Engineer: The target is large ribosomal subunit protein bL21 from an unclassified Candidatus Omnitrophota bacterium, or possibly one domain of it: MSGYAIVEAGGRQWRVEPGTQLRVNRLDAAVGSRHVIDRVLLAGDGTTVQVGQPYLPGAKVLCEVLEQTKGPKVITYKFRRRENYRKTVGHRQQLTKLLVKDIQI

The starting binder is a nanobody, numbered sequentially along its chain: DVQLVESGGGLVQPGGSLRLSCAASGDISSIYLNGWYRQAPGKQRELVATITSMDITFYADSVKGRFTISRDNAKNTVYLQMNSLRPEDTAVYYCNAKTRDERGRTGNYWGQGTLVTVSS

Predicted structure:
Amino acid sequence: MSGYAIVEAGGRQWRVEPGTQLRVNRLDAAVGSRHVIDRVLLAGDGTTVQVGQPYLPGAKVLCEVLEQTKGPKVITYKFRRRENYRKTVGHRQQLTKLLVKDIQI
Amino acid sequence: DVQLVESGGGLVQPGGSLRLSCAASGDISSIYLNGWYRQAPGKQRELVATITSMDITFYADSVKGRFTISRDNAKNTVYLQMNSLRPEDTAVYYCNAKTRDERGRTGNYWGQGTLVTVSS
Repeated sequence: MSGYAIVEAGGRQWRVEPGTQLRVNRLDAAVGSRHVIDRVLLAGDGTTVQVGQPYLPGAKVLCEVLEQTKGPKVITYKFRRRENYRKTVGHRQQLTKLLVKDIQI
Repeated sequence: DVQLVESGGGLVQPGGSLRLSCAASGDISSIYLNGWYRQAPGKQRELVATITSMDITFYADSVKGRFTISRDNAKNTVYLQMNSLRPEDTAVYYCNAKTRDERGRTGNYWGQGTLVTVSS
């Protein structure tokens, strides 16, 4: 009954419906602002479905920017047996959390 | 260009299972969406299932829970596992591939179809 879509965002593909939260590479957008995903590969409502070629013309997924955040810390443990070398290197990817509000076909 | 060859259709009793295969050749790296469609006599072709290049799937409500689409990239083959078949699943099943290249050109390719008959 509720709408859903398959979209491309941030170099990835996502199955979304209203209420879905996405974590994409950082967007230059204020928390609370709107963000529109228009790269919609497929959308439907359970009884009908439309497939894009590659994107559905006019289809939009409306999002709210929830948070500018960082992903999990990725720790690289470096160990070189002959040099008695141990080092921990941390890295965190900058992310934007989006809340899907509506899917317009 | 992309060439698609379906196989696996046949006659089956209600409640039975079949697995359809769609072997792809040609410029397969440009495929962004594979799909299975079906067409019953006197009806329009309808979407059954799709799978994206990143393995995100979709199923029509009429087959959800009974059919599974999958892809074996080593064999360049897309499958449709059809379980709990019903007479209303009787149709010619078509494999589809949609392509896009780096210049924005798109393609839409179909196999010849394979007949599935579900009958007592």

Where do they meet?

Analyst: The site includes target strand residues Y4, I6, E8, R12 to R15, L41, L42, V49 and V51, with loop residues G11, G46 and G52 to Y55. The nanobody's CDR2 lies against Y4, I6, R12, Q13, L42 and V49, and its CDR3 reaches E8, V51 and Y55. CDR1 and the framework add contacts. All structures and effects on binding here are computed, not measured. Each step is compared with the incumbent, the best design so far.

Engineer: What does F58K do in CDR2?

Analyst: It comes out far behind in the prediction. F58 rests against target Y4, L42 and V49, whereas the lysine variant cannot be placed reliably. Burying a charge in that hydrophobic patch is probably too costly.

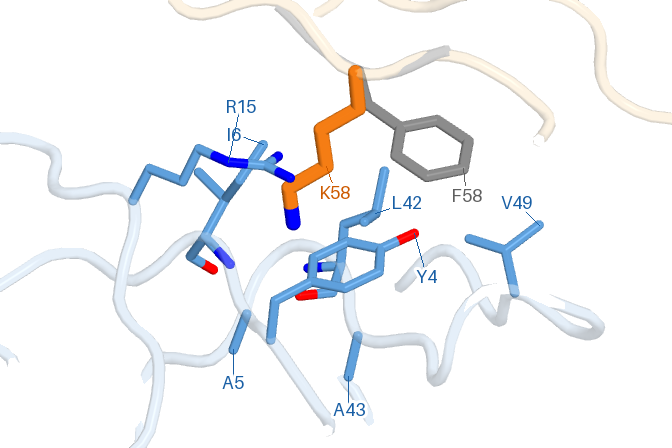
F58K overlaid on the earlier design's pose near target Y4, L42 and V49, with the old side chain gray, the new one orange and target residues blue. Here and below, any dashes link polar atoms that lie close in one sampled model; the discussion ignores those that don't recur across predictions.

Engineer: And F58L?

Analyst: Predicted binding is about the same, so the starting design stays. Leucine keeps phenylalanine's partners and also reaches target I6, which suggests the patch does not need an aromatic ring.

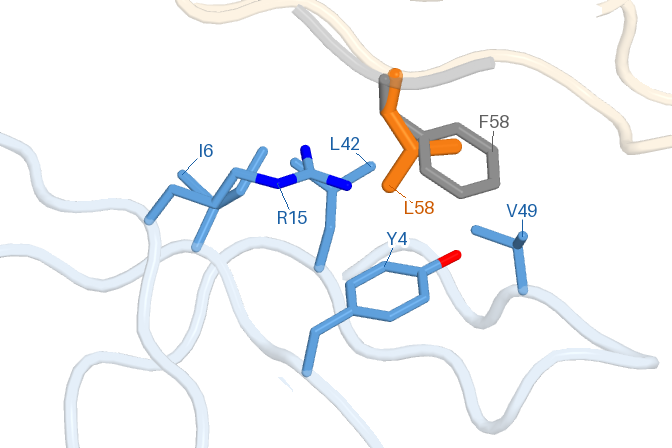
F58L with target Y4, I6, L42 and V49.

Engineer: How does R100V fare in CDR3?

Analyst: It is predicted to weaken binding. R100 forms a salt bridge with target E8 and a hydrogen bond to target Y55. Valine, short and nonpolar, can make neither and finds no lasting partner. Binder Y32 also loses touch with target L41.

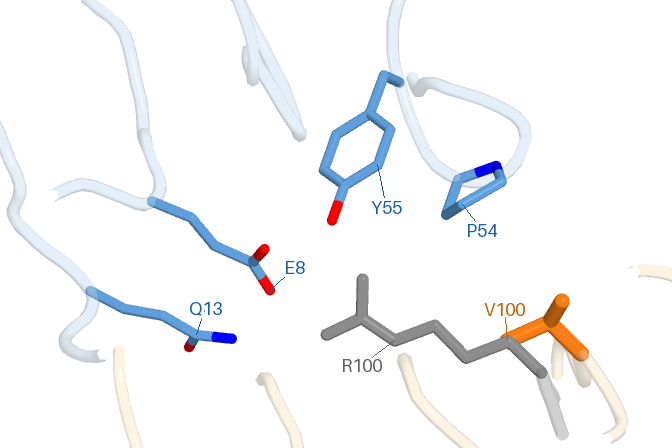
R100V with target E8 and Y55.

Engineer: Back in CDR2, what about M54E?

Analyst: That comes out ahead in the prediction and becomes the incumbent. Like methionine, glutamate lies against target R12 and Q13, but hydrogen bonds now link its backbone to Q13 and its side chain to Q13's backbone. These may explain the gain, and a negative charge should sit comfortably beside arginine.

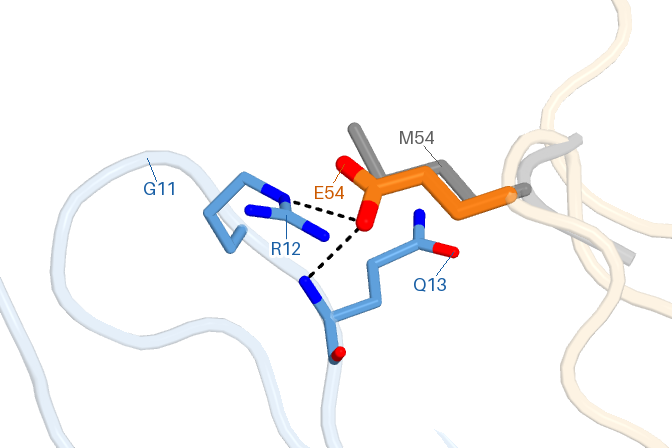
M54E with target R12 and Q13.

Engineer: What happens with T50R, also in CDR2?

Analyst: The prediction puts it far behind. T50 touches target L42, and with arginine there the complex has no dependable arrangement. I infer that a long, charged side chain fits poorly against this leucine.

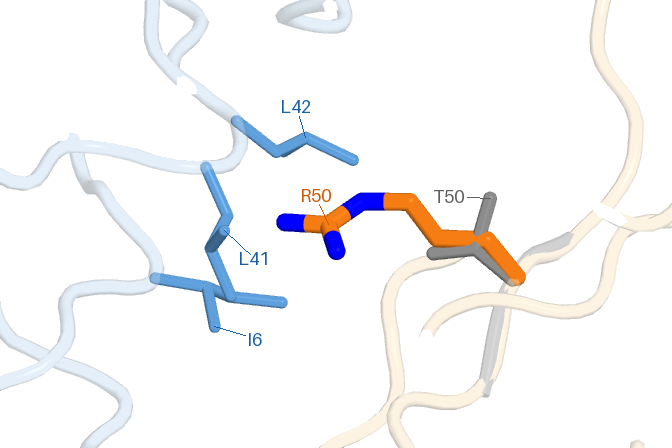
T50R overlaid on the earlier design's pose near target I6, L41 and L42.

Engineer: What does F58V give?

Analyst: It is predicted to strengthen binding, and joins E54 in the incumbent. Valine retains target Y4, L42 and V49 and adds I6, although binder T52 loses contact with target I6, and binder I56 with target R15. A compact hydrophobic group may fit more easily. Leucine reaches the same residues without a gain, though, so the contacts alone don't explain it.

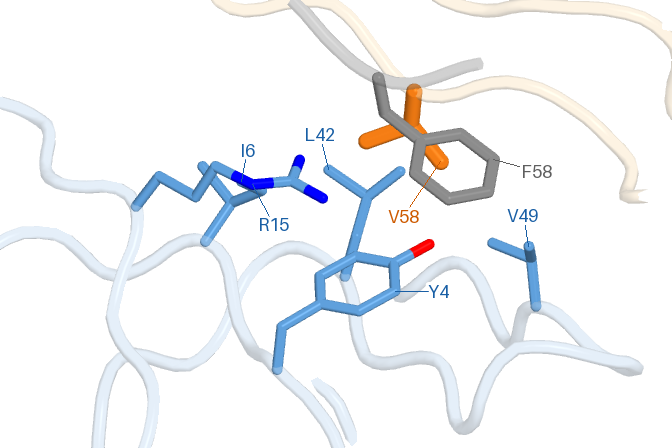
F58V with target Y4, I6, L42 and V49.

Engineer: Suppose we reverse a charge with E54R?

Analyst: Binding is predicted to weaken sharply. In this incumbent, E54 has a salt bridge to target R12 as well as its hydrogen bonds with Q13. Arginine gives those up and leaves R12, still touching Q13 and bonding to the backbone of target G11 instead. That exchange appears costly.

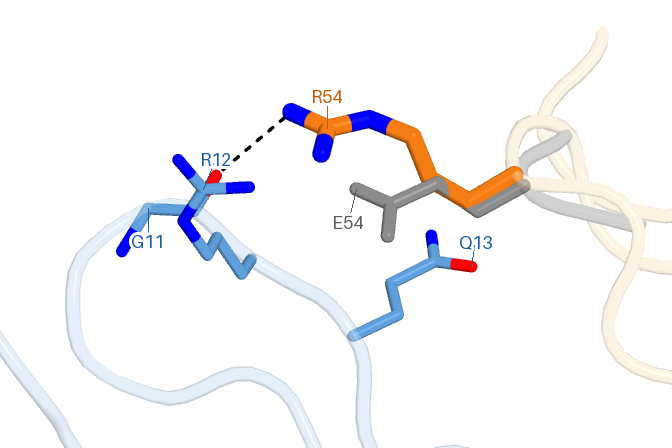
E54R with target G11, R12 and Q13.

Engineer: And S53Y, next door?

Analyst: It comes out behind in the prediction. Serine hydrogen-bonds to target Q13, while tyrosine only leans against it. Binder T52 gains contact with Q13, but the extra surface apparently does not repay the missing bond.

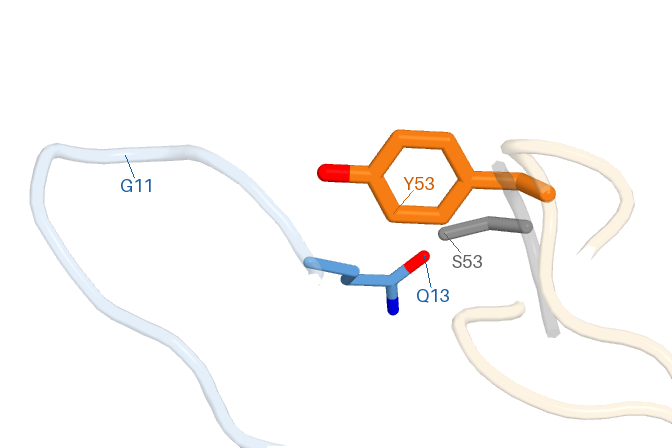
S53Y with target G11 and Q13.

Engineer: Where does E54L land?

Analyst: Far behind the incumbent in the prediction. Leucine touches only target Q13, without glutamate's hydrogen bonds or its salt bridge to R12. Binder S53 loses its bond to Q13 too, so the disruption seems to spread along the loop.

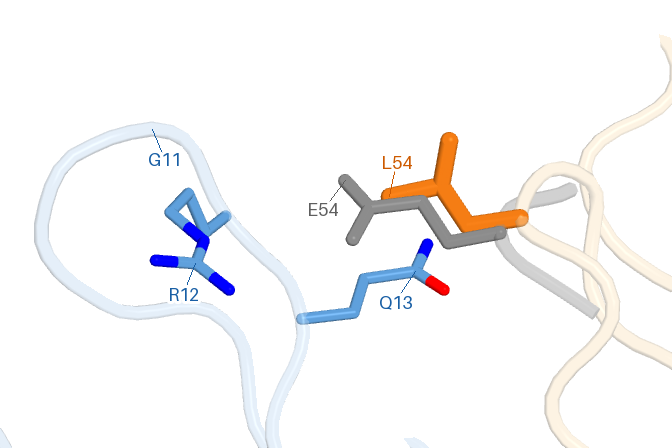
E54L with target R12 and Q13.

Engineer: What about S53N?

Analyst: Predicted binding strengthens, and the incumbent now carries N53, E54 and V58. Asparagine keeps serine's hydrogen bond to target Q13. Binder T52 gains contact with Q13, while the backbone of E54 stops bonding to it. The longer amide may offer better geometry, but the contacts show no clear net gain.

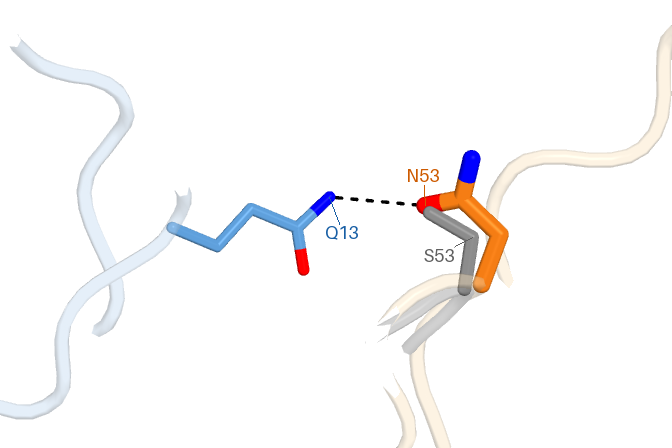
S53N with target Q13.

Engineer: With N53 in place, what does E54M do?

Analyst: The prediction is about level, so E54 stays. Methionine still meets target R12 and Q13 but lacks the hydrogen bond to Q13's backbone. Glutamate shows no salt bridge in this incumbent and has already lost the bond from its own backbone, which may be why its earlier advantage over methionine disappears.

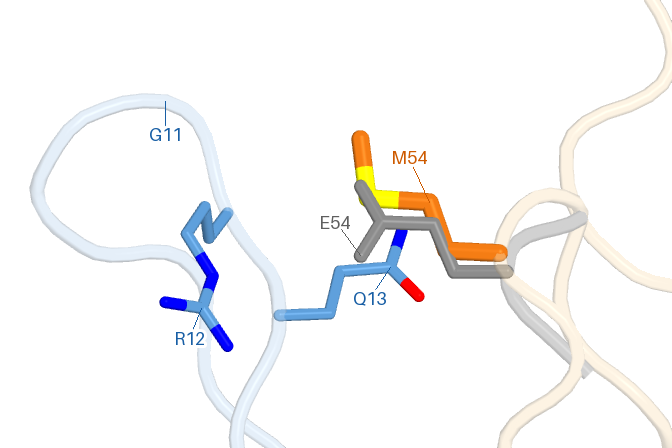
E54M with target R12 and Q13.

Engineer: And E54K?

Analyst: Predicted binding is again essentially unchanged, and we keep E54. Lysine touches target Q13 but loses R12 and the bond to Q13's backbone. So a positive charge is not ruled out here. Arginine and leucine are judged alongside S53, so the different neighbour could matter as much as the side chain.

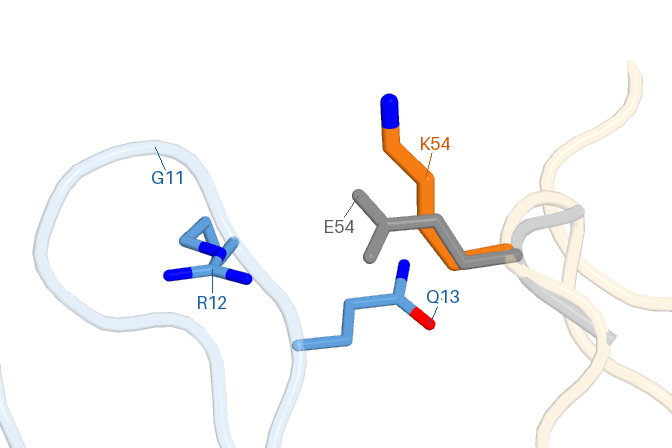
E54K with target R12 and Q13.

Engineer: How does N53T compare?

Analyst: It falls behind in the prediction. Threonine still hydrogen-bonds to target Q13, and binder E54 regains its backbone bond to that residue, but binder T52 no longer nestles against it. A hydrogen bond from position 53 seems insufficient by itself. Threonine's short, branched shape may set the loop differently.

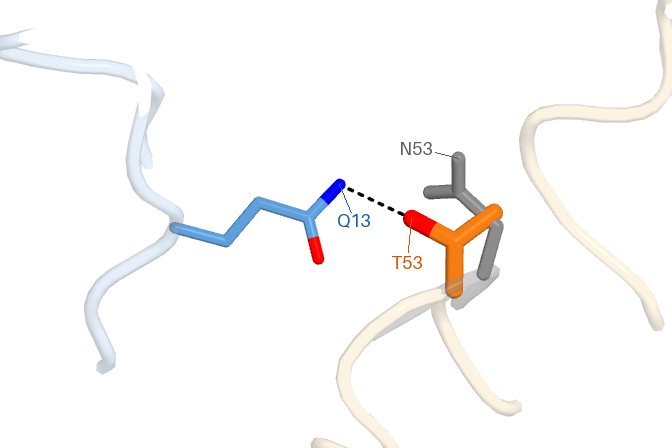
N53T with target Q13.

Engineer: Further along CDR2, what does I56V do?

Analyst: It is predicted to weaken binding. Isoleucine spans target I6, Q13 and W14, and the shorter valine misses W14. Binder T57 also loses its backbone hydrogen bond to target R15, and binder V58 loses target V49. New contacts from binder T52 to target I6 and binder R100 to target P54 apparently don't compensate.

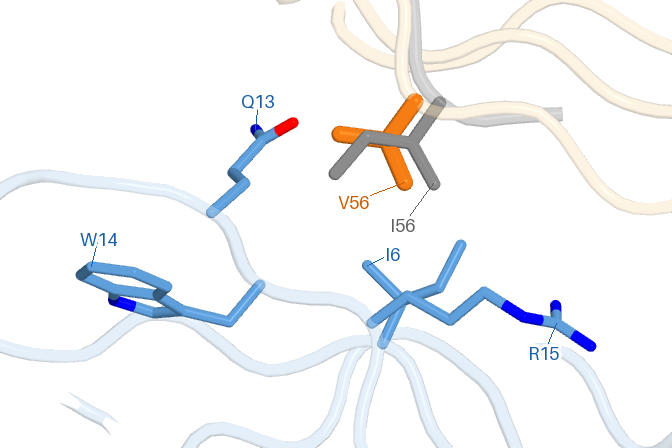
I56V with target I6, Q13, W14 and R15.

Engineer: What about K98H in CDR3?

Analyst: It comes out about even in the prediction, so K98 remains. Lysine lies along target V51 and Q53, and histidine keeps V51 while hydrogen-bonding to Q53. Binder T52 and R100 pick up target I6 and P54, respectively, and binder D61 forms a backbone hydrogen bond with target G46. Binder V58, however, loses target L42 and V49. Gains and losses may simply cancel.

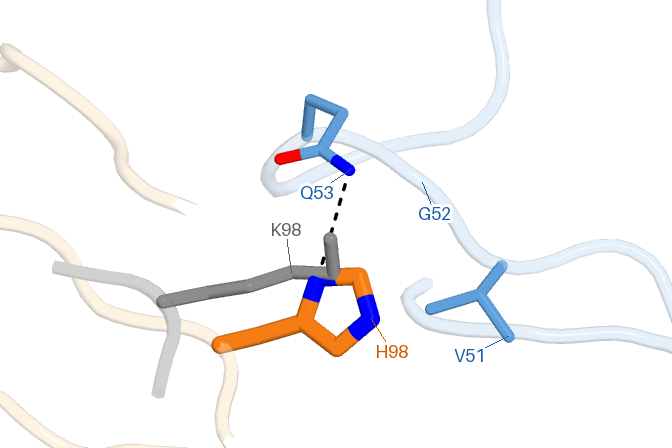
K98H with target V51 and Q53.

Engineer: What is the effect of T52L in CDR2?

Analyst: A large weakening of predicted binding. Threonine both touches target Q13 and hydrogen-bonds to it, whereas leucine touches Q13 and I6 without that bond. The backbones of binder N53 and E54 now bond to Q13, and binder T106 reaches target P54. But N53 loses its original bond, E54 leaves target R12, and binder Y32 leaves target L41. Either extra bulk or the missing hydroxyl could be responsible.

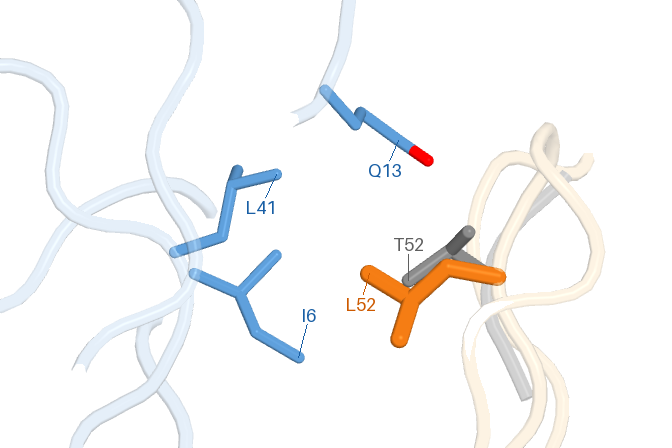
T52L with target I6, Q13 and L41.

Engineer: And T52V?

Analyst: It also comes out far behind in the prediction. Valine touches target I6 and Q13 but cannot make threonine's hydrogen bond, and binder E54 loses its hold on target R12 and Q13. Valine is nearly threonine's shape, with a methyl replacing the hydroxyl, so both substitutions point to that hydroxyl as an anchor for the loop.

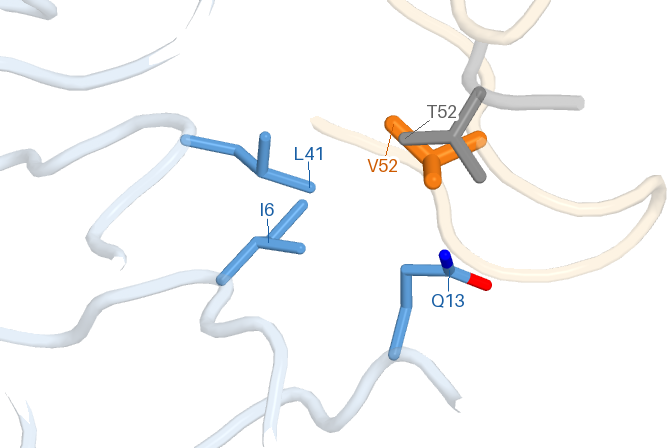
T52V with target I6, Q13 and L41.

Engineer: What does K98P do?

Analyst: It is predicted to weaken binding greatly. Proline loses lysine's contacts with target V51 and Q53 and forms no stable replacement, although binder T52 gains target I6 and binder R100 gains target P54. Unlike lysine and histidine, it probably lacks the reach, and its ring may distort the base of CDR3.

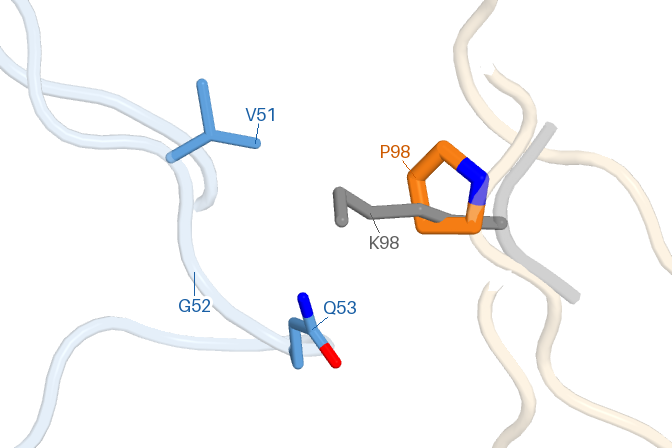
K98P with target V51 and Q53.

Engineer: Which design is best overall?

Analyst: The one carrying S53N, M54E and F58V. It comes out far ahead of the start in the prediction, with a confidently modelled interface. Its sequence is: DVQLVESGGGLVQPGGSLRLSCAASGDISSIYLNGWYRQAPGKQRELVATITNEDITVYADSVKGRFTISRDNAKNTVYLQMNSLRPEDTAVYYCNAKTRDERGRTGNYWGQGTLVTVSS

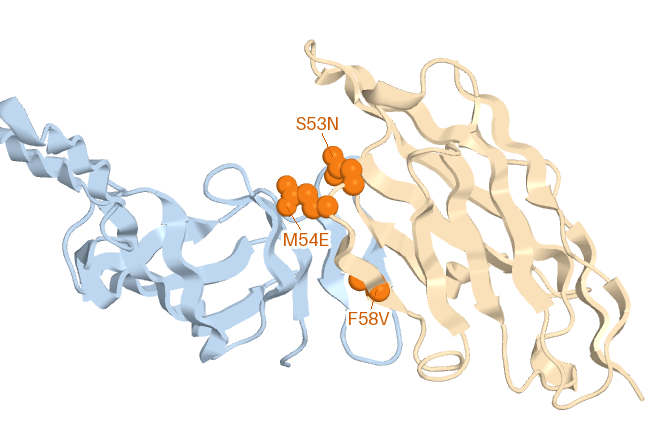
The whole final complex, with the target pale blue, the binder pale orange and side chains that differ from the start as orange spheres.

Engineer: So what does this target want from a binder?

Analyst: The predictions favor a CDR2 that offers hydrogen bonds to target Q13 and hydrophobic side chains to the neighbouring surface. Around Q13, that means threonine at binder position 52, where both nonpolar replacements cost heavily, and asparagine at 53 over serine, threonine or tyrosine. Glutamate is a sound choice at 54, beside target R12. Methionine and lysine match it alongside N53, while arginine and leucine fare badly alongside S53.

On the hydrophobic side, the predictions favor isoleucine over valine at binder position 56, where it reaches target W14, and valine at 58, against target Y4, I6, L42 and V49. Binder T50 also meets L42, and long, positively charged side chains at 50 or 58 are best avoided.

In CDR3, they favor keeping R100 for target E8 and Y55, rather than a short nonpolar residue. Binder position 98 takes lysine or histidine against target V51 and Q53, and proline is the side chain to avoid there.